# Antibody replacements at a helical site on a luciferase domain-containing protein

A lysine near the end of a helix is the most distinctive residue of this site on a luciferase domain-containing protein from Pseudomonadota. The binder is an antibody Fv with a heavy chain (HC) and a light chain (LC). All structures and binding effects described here come from computation, not measurement.

Target: MCNAQHRVNTRSLASQYAQFAIALTKSTGFAQMMNQLLAELRKIEGVEDRPSPVAGGCALFYFGKEFAHFHNTNELDLRLTKAIIRKLGMQHPPDSLHHPTRSPNSAWIEVRFSLASDIPKLVELVKLAITKL

Starting design: VH: EVQLVESGGGLVQPGGSLRLSCAASGFSLSGLIMHWVRQAPGKGLEWVASIYARVNIASYADSVKGRFTISADTSKNTAYLQMNSLRAEDTAVYYCARDRDFLGKPNAPFTNAFAYWGQGTLVTVSS VL: DIQMTQSPSSLSASVGDRVTITCRASQSIDDGVAWYQQKPGKAPKLLIYSASILYSGVPSRFSGSRSGTDFTLTISSLQPEDFATYYCQQDDTFPLTFGQGTKVEIK

The two are predicted to dock like this:
Amino acid sequence: MCNAQHRVNTRSLASQYAQFAIALTKSTGFAQMMNQLLAELRKIEGVEDRPSPVAGGCALFYFGKEFAHFHNTNELDLRLTKAIIRKLGMQHPPDSLHHPTRSPNSAWIEVRFSLASDIPKLVELVKLAITKL
Amino acid sequence: EVQLVESGGGLVQPGGSLRLSCAASGFSLSGLIMHWVRQAPGKGLEWVASIYARVNIASYADSVKGRFTISADTSKNTAYLQMNSLRAEDTAVYYCARDRDFLGKPNAPFTNAFAYWGQGTLVTVSS
Amino acid sequence: DIQMTQSPSSLSASVGDRVTITCRASQSIDDGVAWYQQKPGKAPKLLIYSASILYSGVPSRFSGSRSGTDFTLTISSLQPEDFATYYCQQDDTFPLTFGQGTKVEIK
């Protein structure tokens, strides 16, 4: 199982002093939301979260097939398919760090979340992605 | 039977506001994309806005961005169009429309084709 | 934004005629075209989706086709109830856009 605390707490001790107040305030809120999101996603039959070497350290699998991974505690890269992305009018973030040149026709989209009220909507978006696997 | 009923149209001065409603029956709007399409008197069709209520994703035509807001209340099975800063060129019959396909169905073809339409509600923006 | 250039703007025809209406997309949209019929005072009705697929309950005299970015609606034998205005619509990319319409009138 993934743990957002492990991701946040992997910085070197020296760099943590410089960033402590900012990282603590921001990362505890996002870490709590990411953990709440994961708890809801685990309720879906066949969904598992596993450690991953990708930037977020956490990937999501549906009956063993990877369909999403976190880039950080507030960004999920999700295989939603080209058709759904176009149908919903979703746009790839123009300021993406991980995929700055991602094709508009990609089956994958980065979805950001910053509020606890985003969690139920993200769960529904994940459920939609699963119907297309 | 699928039915869409628009309401809230009327006469309003430039700069004013109106809220249109689209009451849906015979289906749950939460599983579909709902749209607003308008038609100025004697003119063609113009797409205005769309929403997928389940995940609260909305899109707008450039002509209405920043002035109009599409929303939905799934508990009332109703979509809304809040229209602010109205202009004379917003005068039109406003239709709500439903997408053909439920998004969650496996193997359903994806289109934004408007299979079901309401009767329309007239908005007149005039001094 | 994707422009849909529909032609002709109007046409006159007799019952039994073959009628052809065209739309050109300003860029590639795959099969992302729908066709609608609208009678005065009424909402549009869906005829064709995905360029060529007939919507349920629509008479088989209606057909759609695609060649590249050119899309065609054909009525093989015009009936009295087919005198109406027809619109193409692209559904590939937001903003969704319509052609200007084609009024089919009795000759």

Numbering is sequential along each chain, and residues not marked HC or LC belong to the target. The lysine, K87, lies between R86 and L88, just before a loop containing G89 and M90. Another helical stretch supplies K121, E124, L125, L128 and K132. Each variant is compared with the working design, the best so far.

## The surface around K87 and L88

The first variant combines I to V at HC position 57 with D to Q at HC position 99. HC I57, in CDR-H2, rests against L88 and M90, while HC D99, in CDR-H3, forms a salt bridge with K87. Predicted affinity falls sharply, and no reliable complex emerges. A shorter hydrophobic side chain or the lost charge could be responsible.

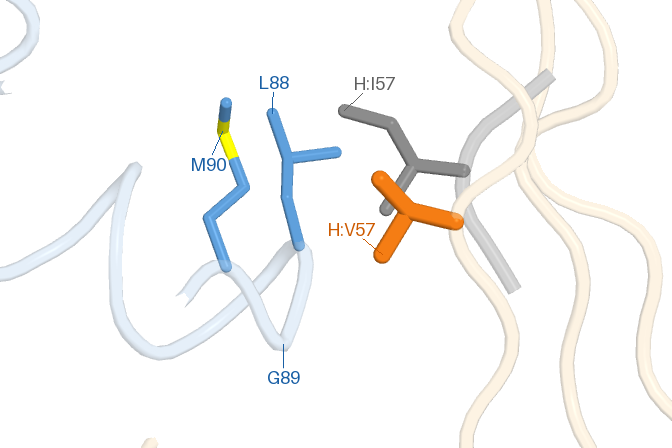
I to V at HC position 57 beside L88, G89 and M90, with the old side chain gray, the new one orange and target residues blue. The close-ups each come from a single predicted structure, whose polar contacts are dashed; a bond that most other predictions lack is treated as absent in the text.

Next come Y to I at HC position 52, which contacts L88, and F to W at LC position 94, which contacts K87 and G89. The pair is predicted to be severely damaging and cannot be placed with confidence. Isoleucine may lack the ring's reach, or tryptophan may crowd the loop.

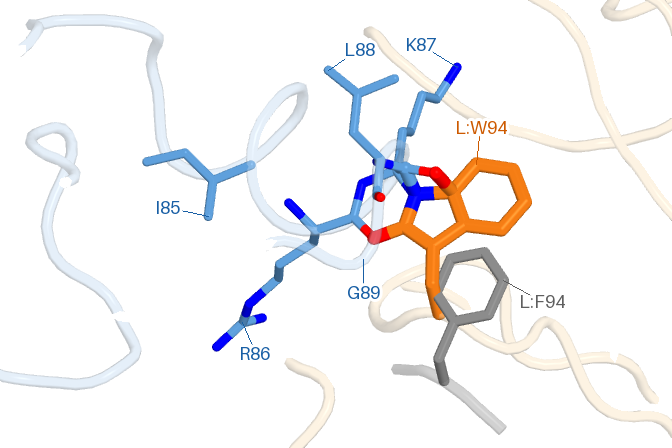
F to W at LC position 94 near R86, K87, L88 and G89.

Y to R at HC position 52, against L88, is paired with N to S at HC position 107, which has no stable target contact. This is computed to be highly unfavorable, with no dependable binding mode. Arginine is the likelier cause, since it brings positive charge to a leucine next to basic residues.

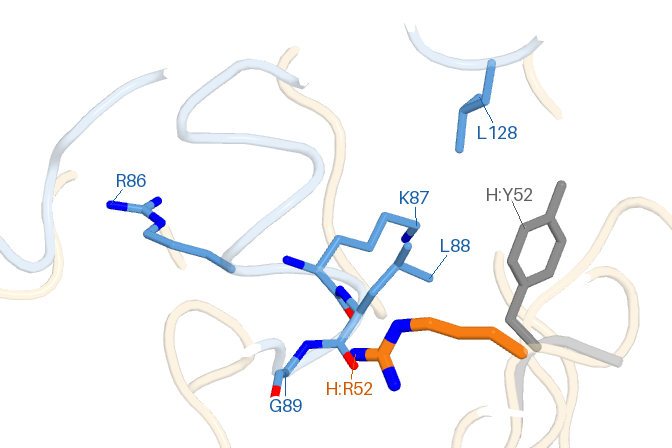
Y to R at HC position 52, overlaid on the earlier design's pose, near K87, L88 and L128.

Another variant carries Y to V at HC position 52, F to D at HC position 110 and N to L at HC position 112. The original residues respectively contact L88; cover A83, I84, K87 and K132; and hydrogen-bond to K87. Predicted affinity drops steeply and the pose is uncertain. Aromatic surface and hydrogen bonding are removed together, so their effects cannot be separated.

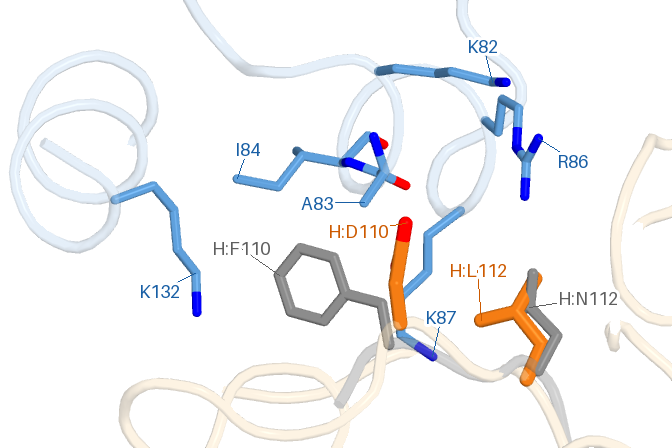
F to D at HC position 110 and N to L at HC position 112, overlaid on the earlier design's pose, near A83, I84 and K87.

Y to W at HC position 52 and F to K at HC position 110 alter the same aromatic contacts, while R to H at HC position 54 replaces a salt-bridge partner of E124. The set is predicted to impair binding greatly, leaving no trustworthy pose. A lysine near K87 and K132 may be repelled, and histidine is a poor substitute for arginine's charge.

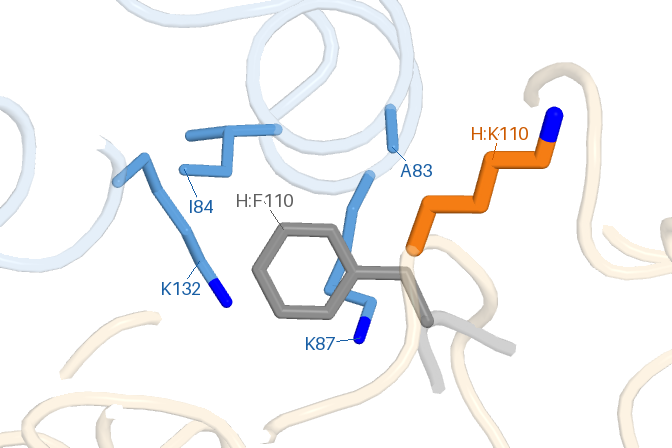
F to K at HC position 110 among A83, I84, K87 and K132.

L to M at HC position 103, which touches K87, L88 and L128, accompanies F to W at LC position 94, beside K87 and G89. The combination is predicted to be tolerated, without a gain, and the starting design stays. HC M103 holds no lasting contact, but LC W94 meets K87, L88 and G89 and hydrogen-bonds to the R86 backbone, perhaps compensating. Because tryptophan fits here, its earlier partner, HC I52, probably caused that variant's decline.

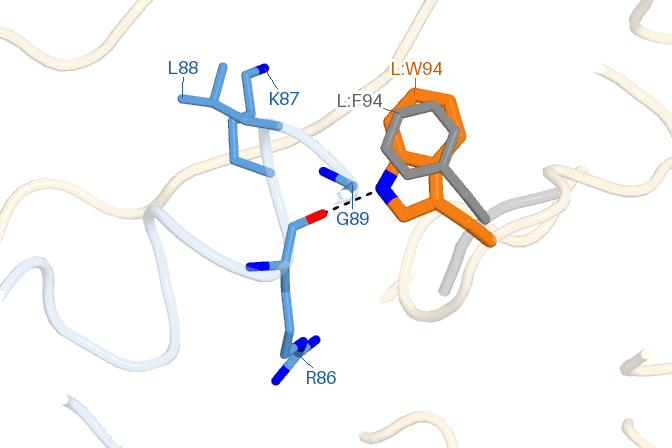
F to W at LC position 94 alongside R86, K87, L88 and G89.

## The E124 and R86 flanks

R to H at HC position 54 is now joined by I to R at HC position 57. The old residues pair with E124 and lie against L88 and M90, respectively. Predicted affinity is much lower, with no credible complex. Weakening a charge pair and putting a charge on a hydrophobic patch are both plausible causes.

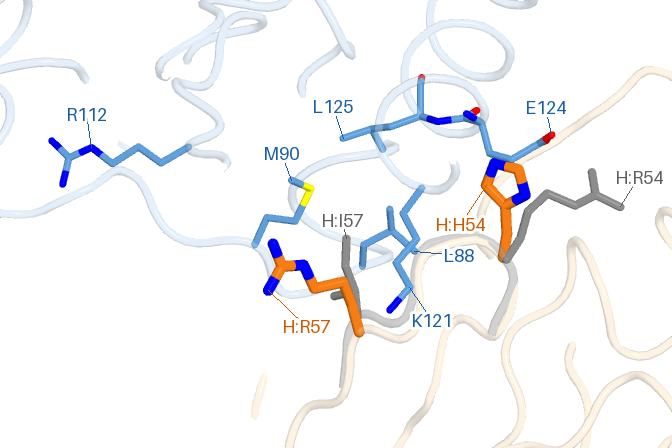
R to H at HC position 54 and I to R at HC position 57, overlaid on the earlier design's pose, near L88, M90 and E124.

A to E at HC position 108, which has no regular contact, comes with D to T at LC position 92, which forms a salt bridge with R86. Predicted affinity rises, and this becomes the working design. HC E108 stays off the target and LC T92 only grazes R86. Elsewhere, HC D101 gains a salt bridge with K87 and HC L103 leaves L128. Added negative charge in CDR-H3 may suit this basic surface, though neither replacement is isolated.

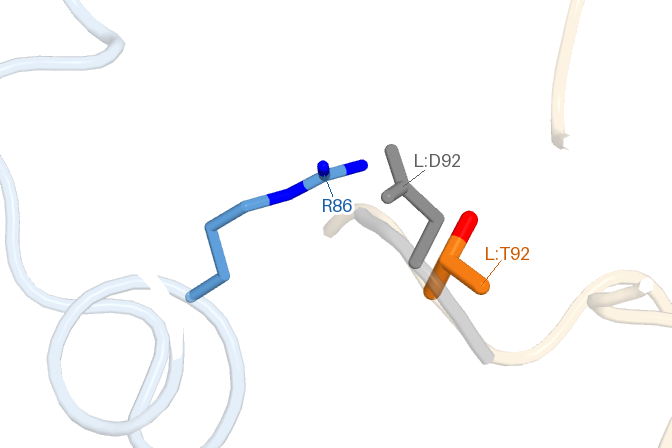
D to T at LC position 92 next to R86.

## CDR-H3 and the neighboring loops

The next replacements are D to S at HC position 99, L to V at HC position 103 and N to S at HC position 112. All face K87, through a salt bridge, nonpolar contact and a now marginal touch, respectively. The variant is computed to be strongly unfavorable and has no well-defined pose. As in the first variant, HC position 99 loses its charge, suggesting that K87 needs this partner.

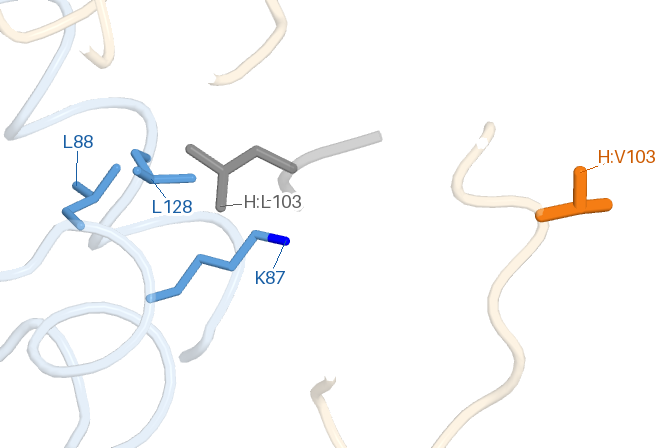
L to V at HC position 103, overlaid on the earlier design's pose, near K87, L88 and L128.

P to V at HC position 106 and T to W at LC position 92 change residues that just brush K132 and R86, respectively. Predicted affinity is essentially unchanged, and neither is kept. HC V106 remains peripheral, LC W92 lies against R86 and makes a backbone hydrogen bond to it, and HC N112 regains a hydrogen bond to K87. The extra contacts do not explain the flat result, although losing proline's rigidity could offset them.

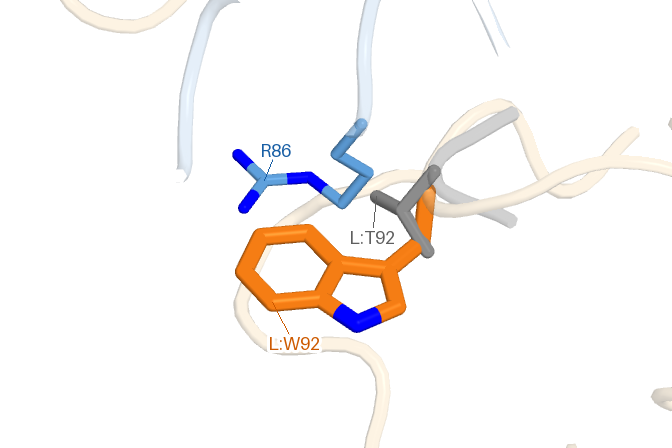
T to W at LC position 92 beside R86.

Y to R at HC position 52 returns, with V to L at HC position 55 and N to G at HC position 112. The old side chains contact L88, the E124 and L125 pair, and, faintly, K87. The result is predicted to be very damaging, with the pose unresolved. Arginine near L88 is again suspect, though leucine's bulk or glycine's flexibility may contribute.

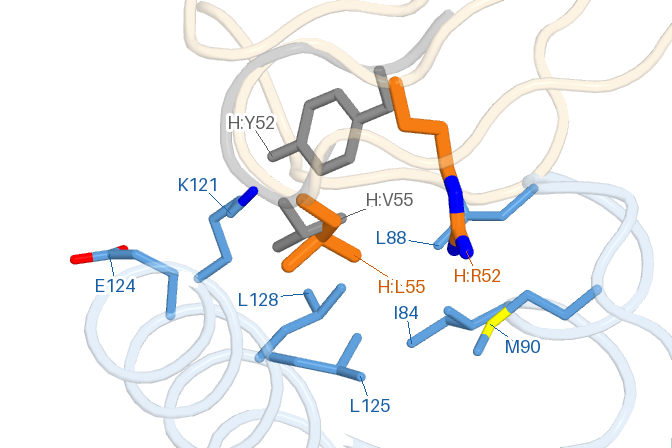
V to L at HC position 55 and Y to R at HC position 52, overlaid on the earlier design's pose, near L88, E124 and L125.

Y to W at HC position 52, on L88, is combined with N to S at HC position 56, on K121. Predicted affinity falls a long way. HC W52 reaches L88, L125 and L128, while HC S56 hardly meets K121. Salt bridges form from HC R54 to E124 and LC D30 to K82, but HC V55 shifts from L125 toward K121, and HC D101 loses K87. The larger ring may push its neighbors out of position despite touching more of the target.

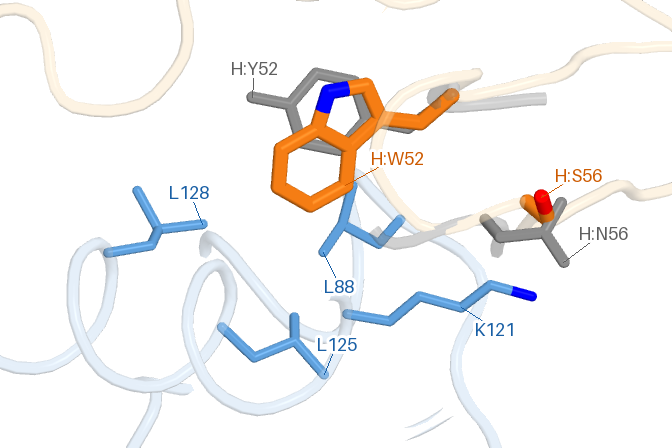
Y to W at HC position 52 and N to S at HC position 56 near L88, K121, L125 and L128.

## The light chain and the R86–G89 segment

Y to Q at LC position 55, a CDR-L2 residue without steady target contact, is paired with T to W at LC position 92, at the edge of R86. This is predicted to be advantageous, and both enter the working design. LC Q55 remains uninvolved, while LC W92 again lies against R86 with a backbone hydrogen bond. An indole suits arginine's long, flat-ended side chain, but the same contacts brought no gain alongside HC V106, so the accompanying replacement apparently matters.

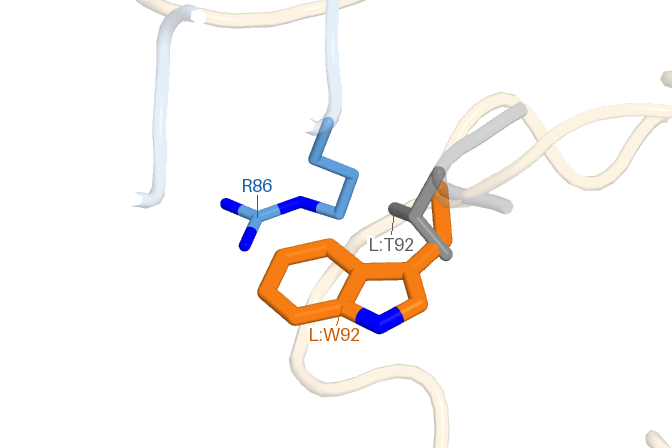
T to W at LC position 92 with R86.

The following variant has L to M at HC position 103, F to S at HC position 110 and D to G at LC position 91. HC L103 contacts K87 and L88, HC F110 covers A83, I84 and K87, and LC D91 has no persistent contact. The set is predicted to improve binding and is carried forward. HC S110 hydrogen-bonds to K87, including through backbone, while HC P109 takes over the contacts with A83, I84 and K87. HC M103 merely skims K132, and LC G91 stays clear. The small serine may let CDR-H3 resettle, though credit cannot go to it alone.

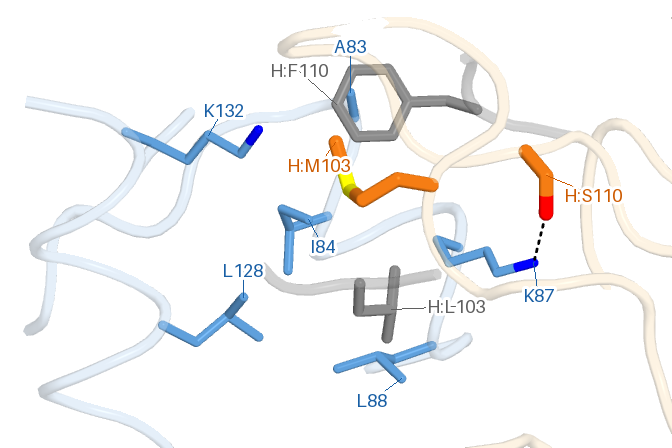
F to S at HC position 110 and L to M at HC position 103 near A83, I84, K87 and K132.

G to V at HC position 104, away from the target, comes with F to P at LC position 94, now against L88 and G89. Both are predicted to be tolerated, but with no gain they are not adopted. LC P94 keeps these contacts, and LC T93 gains a hydrogen bond to the R86 backbone. Meanwhile, HC D99 loses its salt bridge, HC P109 leaves I84 and HC N112 loosens against K87. The gain may balance these losses, and this salt bridge appears dispensable here.

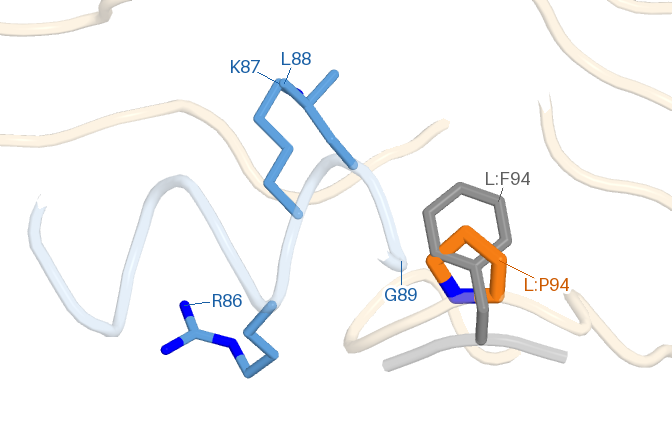
F to P at LC position 94 near R86, K87, L88 and G89.

## What the target wants from a binder

The best design carries HC M103, E108 and S110 with LC Q55, G91 and W92. Its predicted binding is far better than that of the start, and its interface is modelled with confidence.

Final design: VH: EVQLVESGGGLVQPGGSLRLSCAASGFSLSGLIMHWVRQAPGKGLEWVASIYARVNIASYADSVKGRFTISADTSKNTAYLQMNSLRAEDTAVYYCARDRDFMGKPNEPSTNAFAYWGQGTLVTVSS VL: DIQMTQSPSSLSASVGDRVTITCRASQSIDDGVAWYQQKPGKAPKLLIYSASILQSGVPSRFSGSRSGTDFTLTISSLQPEDFATYYCQQGWTFPLTFGQGTKVEIK

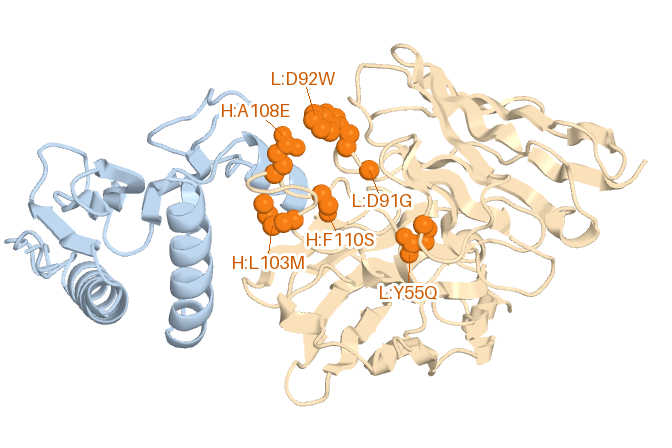
The final complex, with the target pale blue, the binder pale orange and side chains that differ from the start as orange spheres.

The predictions favor polar partners around K87: an acid at HC position 99 and hydrogen-bonding residues at HC positions 110 and 112. They also favor nonpolar cover for the adjacent surface. HC I33, Y52, I57 and F102 gather around L88, with HC I57 reaching M90, HC F102 reaching I84 and L128, and HC P109 covering A83 and I84.

At the flanks, the favored design sets HC R54, V55 and N56 against E124, L125 and K121. R86 accepts tryptophan at LC position 92 in place of an acid, and LC position 94 accommodates phenylalanine, tryptophan or proline near G89.

The predictions argue against replacing HC Y52, removing the acid at HC position 99, placing histidine at HC position 54, shortening or charging HC I57, or charging HC position 110. Each was tried only in combination, so the warning is firmest for HC Y52, where every variant lowers predicted affinity sharply.